The target was an IS110 family transposase from Flavobacteriaceae.

Target sequence: MKNEILKLSLGVDVSKETLAVCLCRLTARLTKEFEDPFEVSNDLSGFKKLVKWLLKNASSPEDIVVVMESTGIYHEALVYHLYGEGFPVSVMQSGRVKRYAQSLDQRSKTDALDSRMLAMLGCERELALWSHQIQYYVS

Starting binder sequence: QEEELEEEIEYLARRIYIIKQYIEELREKYKNASPEDKEEIRKQIKILEEMLEELIEEYEEVRGELEEEEEEEEEEQQ

Predicted structure:
């Protein structure tokens, strides 16, 4: 019998040609469970595959927070797509991601963990959400 | 129902408008960008244009459904 799930977070490591993704589930026992990471293309076809997969893992887009790092503009089309499909999206500044990664360095040391680290962050933190129409009032 | 279709039309129109605005911002950035940045910008515009094409198709389909329901309602009132 599966543990009750308190929170779902998808970490997305955005590259020019690919999106590396990892889903983290925070359980009622406060453990984090990870799906095997995978890649999709960084284009509309890949976005649709990702959305289809995400909807198999949740009743509603609103149940999964998607976390990525702001890097150039390679993430922008993905953000617009996911936001339009109803997913809460957090686009984090590089400095904040770097500080979090440093807090984990003794537990994870491989490049394959960038999407995993972002997914962990989404499960562990309440993150500011991206919106195209709302100026985020953070003093 | 008609109310749901009208809400979807409005939602799709807003997405279309916002994506068009962002594409224009990228086209302005493109003019003075380095060759490497131009490639990045061009790829993003292509993806956004594909998204836009699909949103416009969906918008037209939903608008057609609303027009059919309005015709049916008018015929029932005759």
């Amino acid at each position: 019998m599966k543990n009750e799930i308190l929170k779902l977070s998808l970490g997305v490591d955005v590259s020019k040609e690919t999106l590396a993704v990892c889903l983290c589930r925070l359980t009622a026992r406060l453990t984090k469970e990870f799906e095997d990471p995978f890649e999709v293309s960084n284009d509309l076809s890949g976005f649709k595959k990702l959305v289809k997969w995400l909807l198999k893992n949740a009743s509603s887009p609103e149940d999964i927070v998607v976390v990525m790092e702001s890097t150039g503009i390679y993430h922008e089309a993905l953000v617009y797509h996911l936001y339009g499909e109803g997913f809460p999206v957090s686009v984090m500044q590089s400095g904040r991601v770097k500080r979090y990664a440093q807090s984990l360095d003794q537990r994870s040391k491989t490049d394959a963990l960038d999407s995993r680290m972002l997914a962990m962050l989404g499960c562990e933190r309440e993150l500011a959400l991206w919106s195209h129409q709302i100026q985020y009032y953070v003093s | 129902q008609e109310e749901e279709l009208e809400e979807e039309i409005e939602y799709l129109a807003r997405r279309i408008y916002i994506i068009k605005q962002y594409i224009e911002e990228l086209r302005e950035k493109y003019k003075n960008a380095s060759p490497e940045d131009k490639e990045e910008i061009r790829k993003q515009i292509k993806i956004l244009e594909e998204m836009l094409e699909e949103l416009i198709e969906e918008y037209e389909e939903v608008r057609g459904e609303l027009e059919e329901e309005e015709e049916e309602e008018e015929e029932e009132q005759q």

All structures and binding changes described here were predicted by a computational model, and none was observed experimentally.

## Trial 1: E40L/E54S

On binder helix 2, E40 lay against target I73 and Y74, while E54 touched target L44 and formed a salt bridge with target K48. Replacing both was predicted to be severely damaging, and the starting design remained the parent. No reliable complex emerged. Serine cannot preserve the salt bridge, a plausible cost, although the replacements were not separated here.

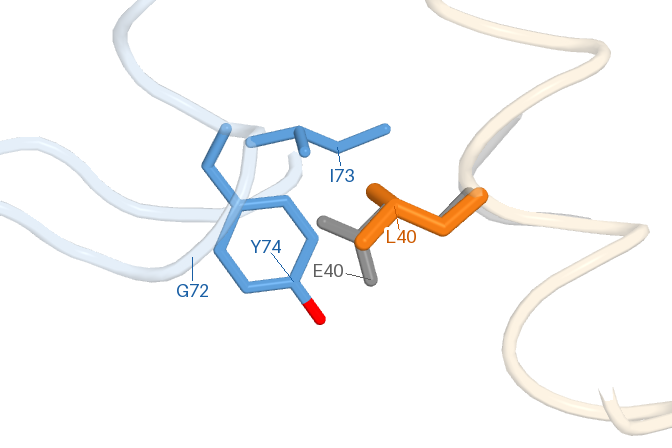
E40L beside target G72, I73 and Y74, with the old side chain gray, the new one orange and target residues blue. Only one of the repeated predictions is pictured each time, with dashes for its possible hydrogen bonds; some don't hold up in repeat predictions, and the text doesn't count them.

## Trial 2: I47N

Binder I47, on helix 2, contacted target D43, F47 and A77. With asparagine there, the design was predicted to bind far worse and could not be placed confidently on the target. A polar amide was probably a poor substitute for a hydrocarbon side chain beside the nonpolar F47 and A77.

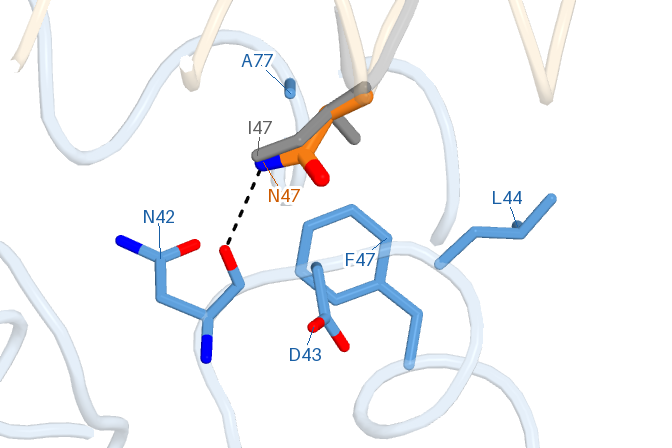
I47N with target D43, F47 and A77.

## Trial 3: E10N/L48F

Binder E10, on helix 1, had no lasting target contact, and L48, on helix 2, touched target A77. The pair was predicted to be advantageous and became the new parent. F48 reached target E76 and Y80 as well as A77, although binder E40 and I41 lost target I73, and binder Q44 stopped resting against target Y74. Since N10 made no steady contact, the broader coverage by the aromatic ring was the likelier source of the gain.

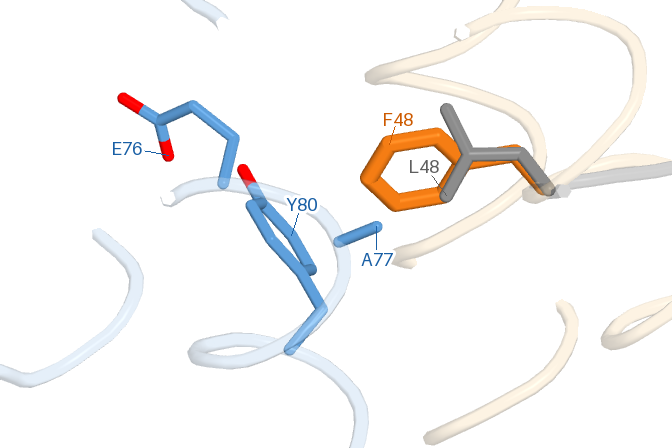
L48F with target E76, A77 and Y80.

## Trial 4: Y11M/I19V

On binder helix 1, Y11 rested against target G84 and hydrogen-bonded to its backbone, while I19 grazed target Y80. The replacements were predicted to be neutral and were not retained. Neither new residue held a steady contact, and binder M51 lost target L44 and Y80. The contacts did not explain why these losses cost so little.

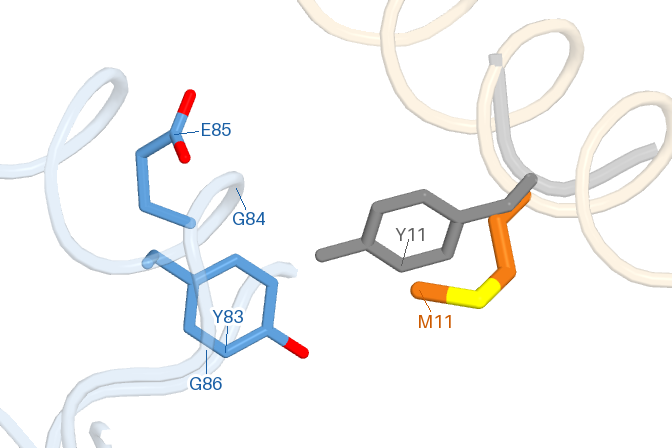
Y11M with target Y83, G84, E85 and G86.

## Trial 5: Y17V/F48W

Binder Y17, on helix 1, only brushed target I134, whereas F48 covered target E76, A77 and Y80. This combination was predicted to be strongly deleterious. W48 touched the same residues, but V17 had no stable contact and binder M51 lost target Y80. The larger indole may have disturbed neighboring packing, though Y17V could also have contributed.

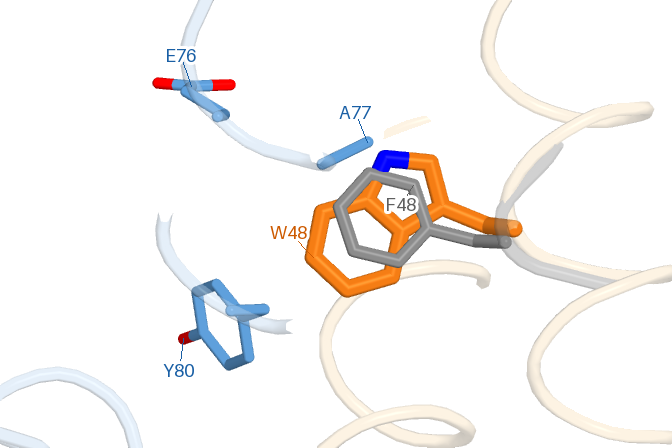
F48W with target E76, A77 and Y80.

## Trial 6: E40L

In the parent, binder E40 leaned on target Y74. Leucine was predicted to be tolerated, without an advantage, so glutamate stayed. L40 kept the Y74 contact, which apparently needed no charge. This pointed to E54S as the more likely liability in trial 1, although that trial had a different parent.

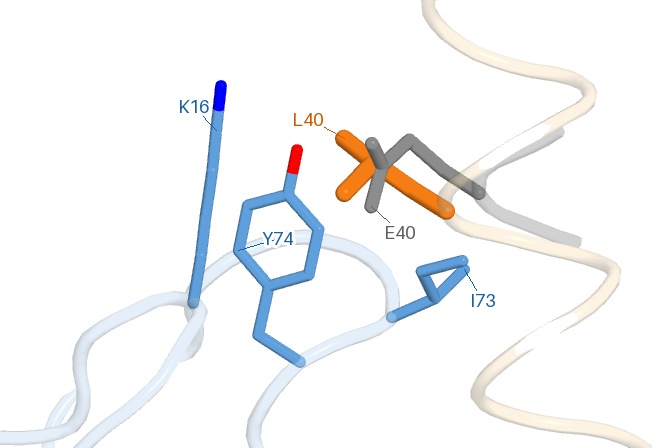
E40L with target K16, I73 and Y74.

## Trial 7: R15K

Binder R15, on helix 1, lay over target G84 and formed a salt bridge with target E85. The lysine variant was predicted to bind much worse, and its position on the target was uncertain. Positive charge alone thus seemed insufficient. Arginine's longer reach and flat guanidinium group may have let it cover the glycine while pairing with the glutamate.

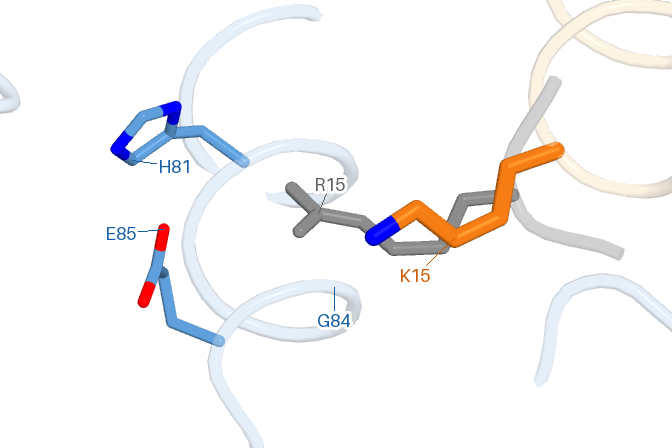
R15K with target H81, G84 and E85.

## Trial 8: F48S

Serine replaced binder F48, whose ring met target E76, A77 and Y80. The change was predicted to be highly damaging. S48 made only marginal contact with A77. Binder Y22 gained a hydrogen bond to target E76, and binder E40 and I41 returned to target I73, but these gains apparently could not offset the lost nonpolar surface.

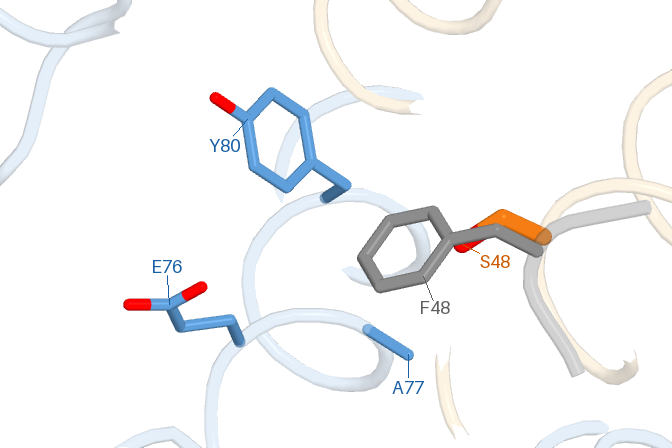
F48S with target E76, A77 and Y80.

## Trial 9: E40R/E50D

On binder helix 2, E40 contacted target Y74 and E50 skimmed target L44. Together the replacements were predicted to be neutral, leaving the parent unchanged. R40 still touched Y74, and D50 settled against L44. Binder Q44 and M51 also picked up target Y74 and F47, respectively. Even charge reversal at position 40 seemed acceptable in this pairing, perhaps because a long side chain preserved the packing.

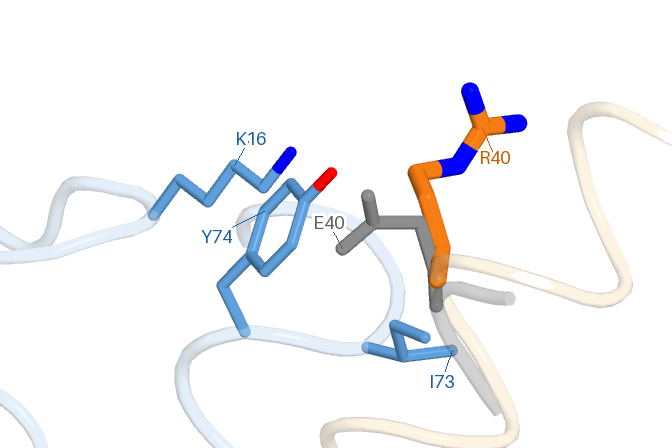
E40R with target K16, I73 and Y74.

## Trial 10: Y22W/E40L

Binder Y22, on helix 1, rested on target E76 and Y80, and E40 on target Y74. The resulting design was predicted to bind far worse. Nevertheless, W22 kept its neighbors and hydrogen-bonded to E76, L40 touched both I73 and Y74, and binder I41 and Q44 gained contacts. Because E40L alone had been neutral, tryptophan was the likely cause, but the contacts did not reveal why.

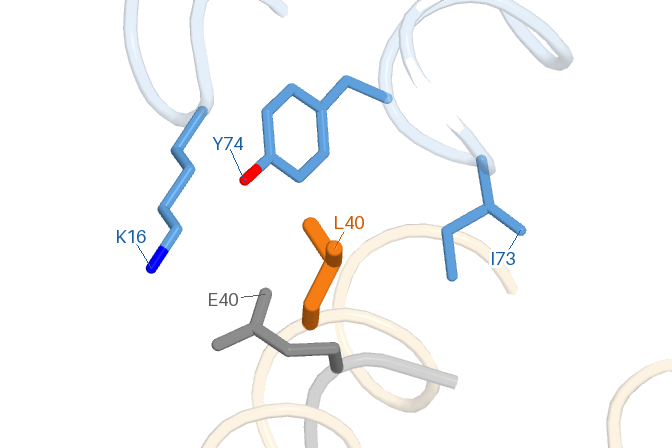
E40L with target K16, I73 and Y74.

## Trial 11: R15K/M51D

Binder R15 engaged target G84 and E85, while M51, on helix 2, sat among target L44, Y80 and H81. Replacing both was predicted to be severely deleterious, and no dependable binding arrangement was found. Aspartate would put a charge in largely nonpolar surroundings, but R15K alone had already caused a large predicted loss, so the effect of M51D remained unknown.

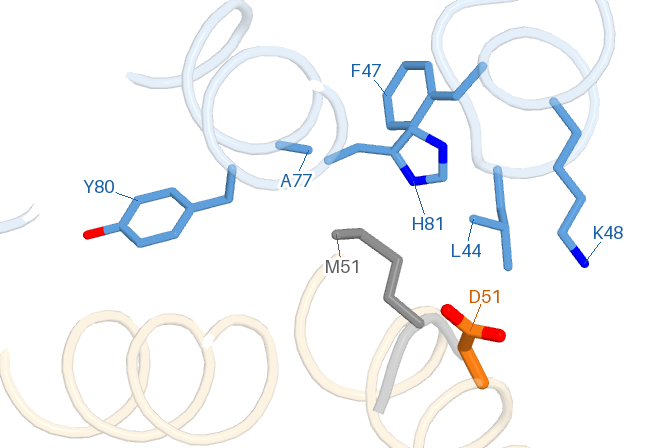
M51D with target L44, Y80 and H81.

## Trial 12: F48Y

This replacement added a hydroxyl to binder F48, the ring lying against target E76, A77 and Y80. It was predicted to be very damaging, with no convincing complex. The site may have lacked room for the hydroxyl or a partner to compensate for its removal from water.

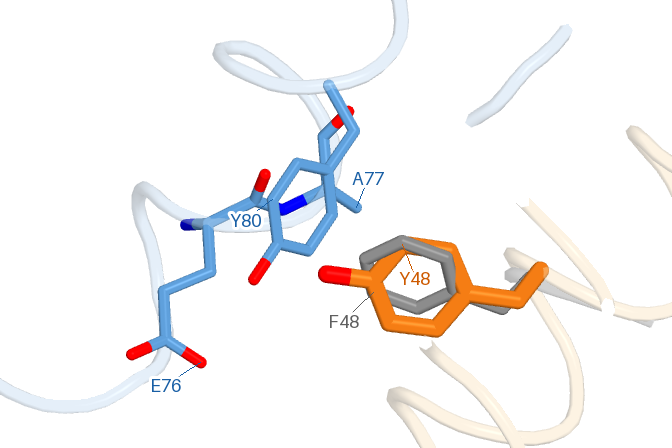
F48Y with target E76, A77 and Y80.

## Trial 13: I19R/F48M

Binder I19 lightly touched target Y80, and F48 spanned target E76, A77 and Y80. The variant was predicted to bind much worse and had no trustworthy placement. Flexible methionine may have covered the site less well than a flat ring, or arginine may have been unfavorable near Y80. Neither was tested alone.

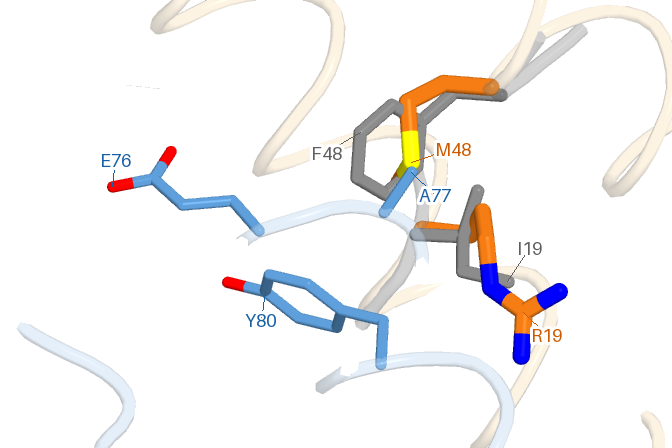
F48M and I19R with target E76, A77 and Y80.

## Trial 14: F48H

Histidine took the place of binder F48 next to target E76, A77 and Y80. This was predicted to be strongly deleterious. H48 scarcely reached A77, and the binder shifted. Its Y11, R14 and I18 gained contacts with target Y83 or E85, while its I18, Q44 and I47 lost target H132, I73 and D43, respectively. A smaller, more polar ring apparently could not anchor this patch.

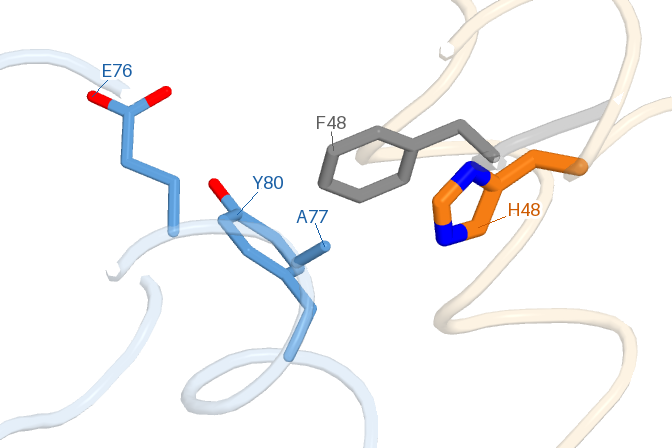
F48H with target E76, A77 and Y80.

## Trial 15: Y22F

Binder Y22, adjoining target E76 and Y80, was stripped of its hydroxyl. The design was predicted to bind worse, though F22 retained both contacts. A polar tip may be useful beside the E76 carboxylate, although the tryptophan result suggested that hydrogen bonding alone was not enough.

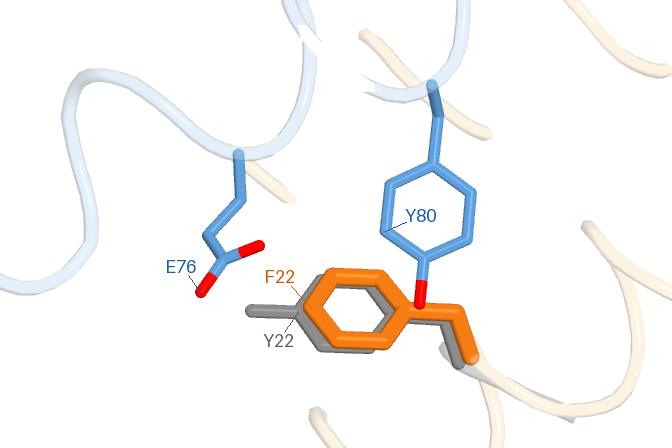
Y22F with target E76 and Y80.

## Trial 16: E40D

Binder E40, in contact with target Y74, was shortened by one methylene group. The replacement was predicted to be beneficial and was carried forward. D40 stayed against Y74, hydrogen-bonded to it and formed a salt bridge with target K16. The shorter side chain probably positioned its carboxylate for interactions that glutamate, leucine and arginine had not supplied.

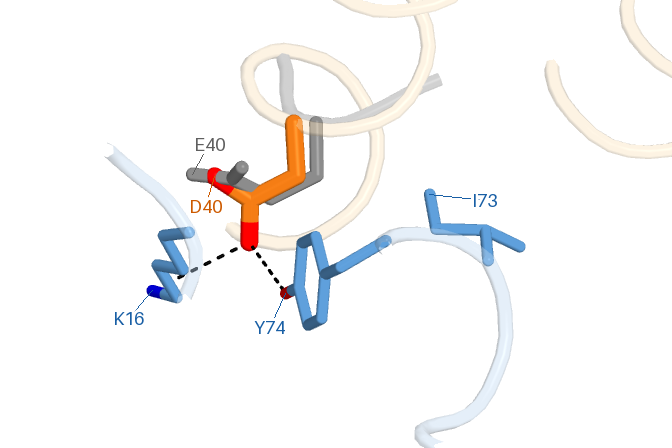
E40D with target K16, I73 and Y74.

## Trial 17: I9L/Y22K

On binder helix 1, I9 had no persistent target contact, and Y22 bordered target E76 and Y80. The pair was predicted to be advantageous and became the parent. K22 kept both contacts and added a salt bridge to E76, while L9 remained without a steady partner. Binder I41 and I47 gained contact with target I73 and A77, respectively, although binder E25 came near the like-charged target E76. Lysine's slender chain and complementary charge probably explained the gain, but I9L was not tested separately.

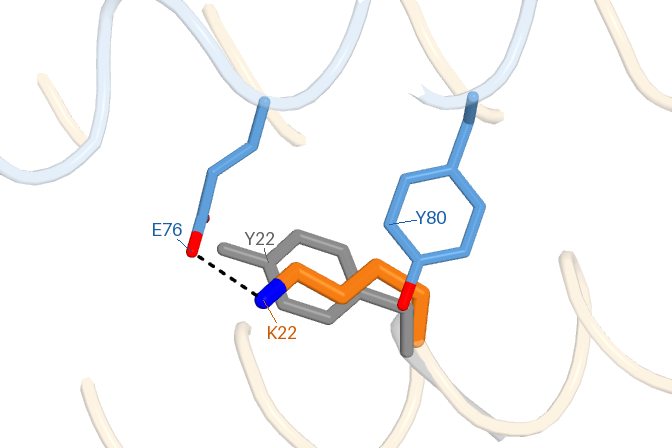
Y22K with target E76 and Y80.

## Trial 18: R15Y

Tyrosine replaced binder R15, which touched target G84 and paired with target E85. The variant was predicted to bind worse. Y15 retained G84 and hydrogen-bonded to the backbone of target Y80, but the salt bridge disappeared. Binder I19 gained target Y80, while binder Y11 no longer lay against G84. Together with R15K, this suggested that both arginine's shape and its charge mattered.

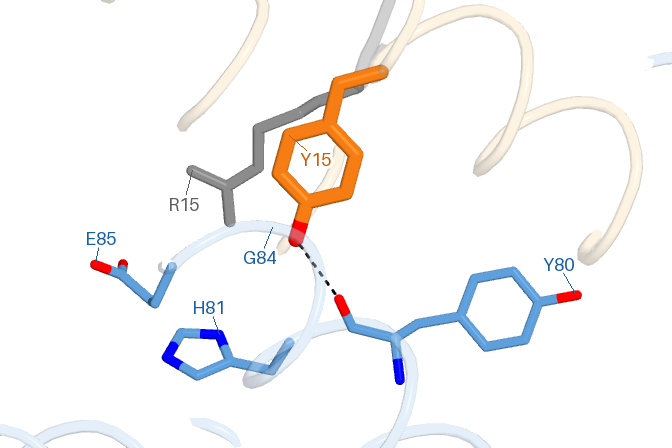
R15Y with target Y80, H81, G84 and E85.

## Trial 19: I18Q/Q44F

Binder I18, on helix 1, contacted target Y80 and H132, and Q44, on helix 2, touched target I73. The replacements were predicted to be tolerated but brought no benefit and were not kept. F44 spread across target N42, I73 and Y74, whereas Q18 retained only H132. Binder R15 lost its salt bridge, and binder I47 lost target A77. Gains and losses may have canceled.

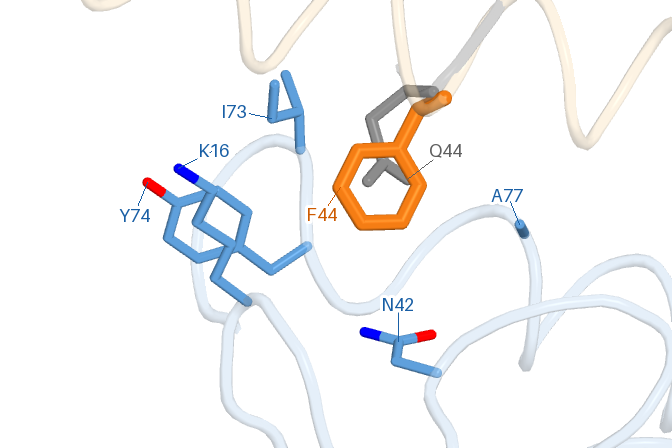
Q44F with target N42, I73 and Y74.

## Final design and interface preferences

The best design, from trial 17, carried I9L/E10N/Y22K/E40D/L48F. It was predicted to bind far better than the starting design, with a confidently modelled interface.

Final binder sequence: QEEELEEELNYLARRIYIIKQKIEELREKYKNASPEDKEDIRKQIKIFEEMLEELIEEYEEVRGELEEEEEEEEEEQQ

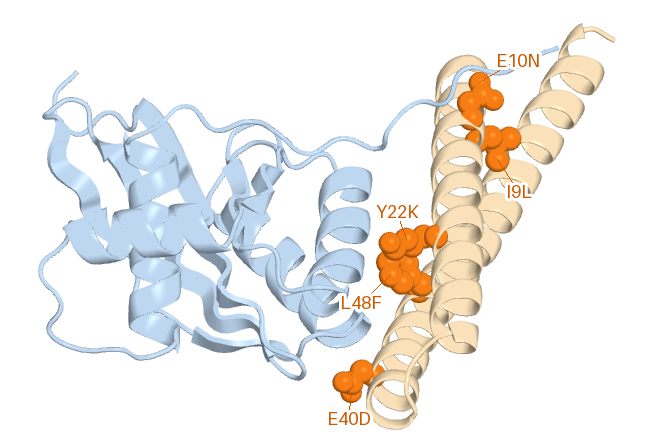
The final complex, with the target pale blue, the binder pale orange and side chains that differ from the start as orange spheres.

The predictions favored a nonpolar center on binder helix 2, with I47 against target F47 and A77, and F48 across target E76, A77 and Y80. Binder M51 and I18 also adjoined target Y80, though neither was varied alone. Around this center, the predictions favored charged side chains of suitable length and shape. Binder R15 paired with target E85, binder K22 with target E76, and binder D40 with target K16 while hydrogen-bonding to target Y74. Binder E54, paired with target K48, also appeared worth keeping, on less direct evidence.

The predictions argued against asparagine at binder position 47, lysine or tyrosine at 15, and phenylalanine or probably tryptophan at 22. At position 48, serine, histidine and tyrosine were each strongly disfavored, while tryptophan and methionine fared poorly in combination with other replacements. Additional contacts did not by themselves improve predicted binding, and the favored designs combined a closely fitting nonpolar center with well-placed complementary charges.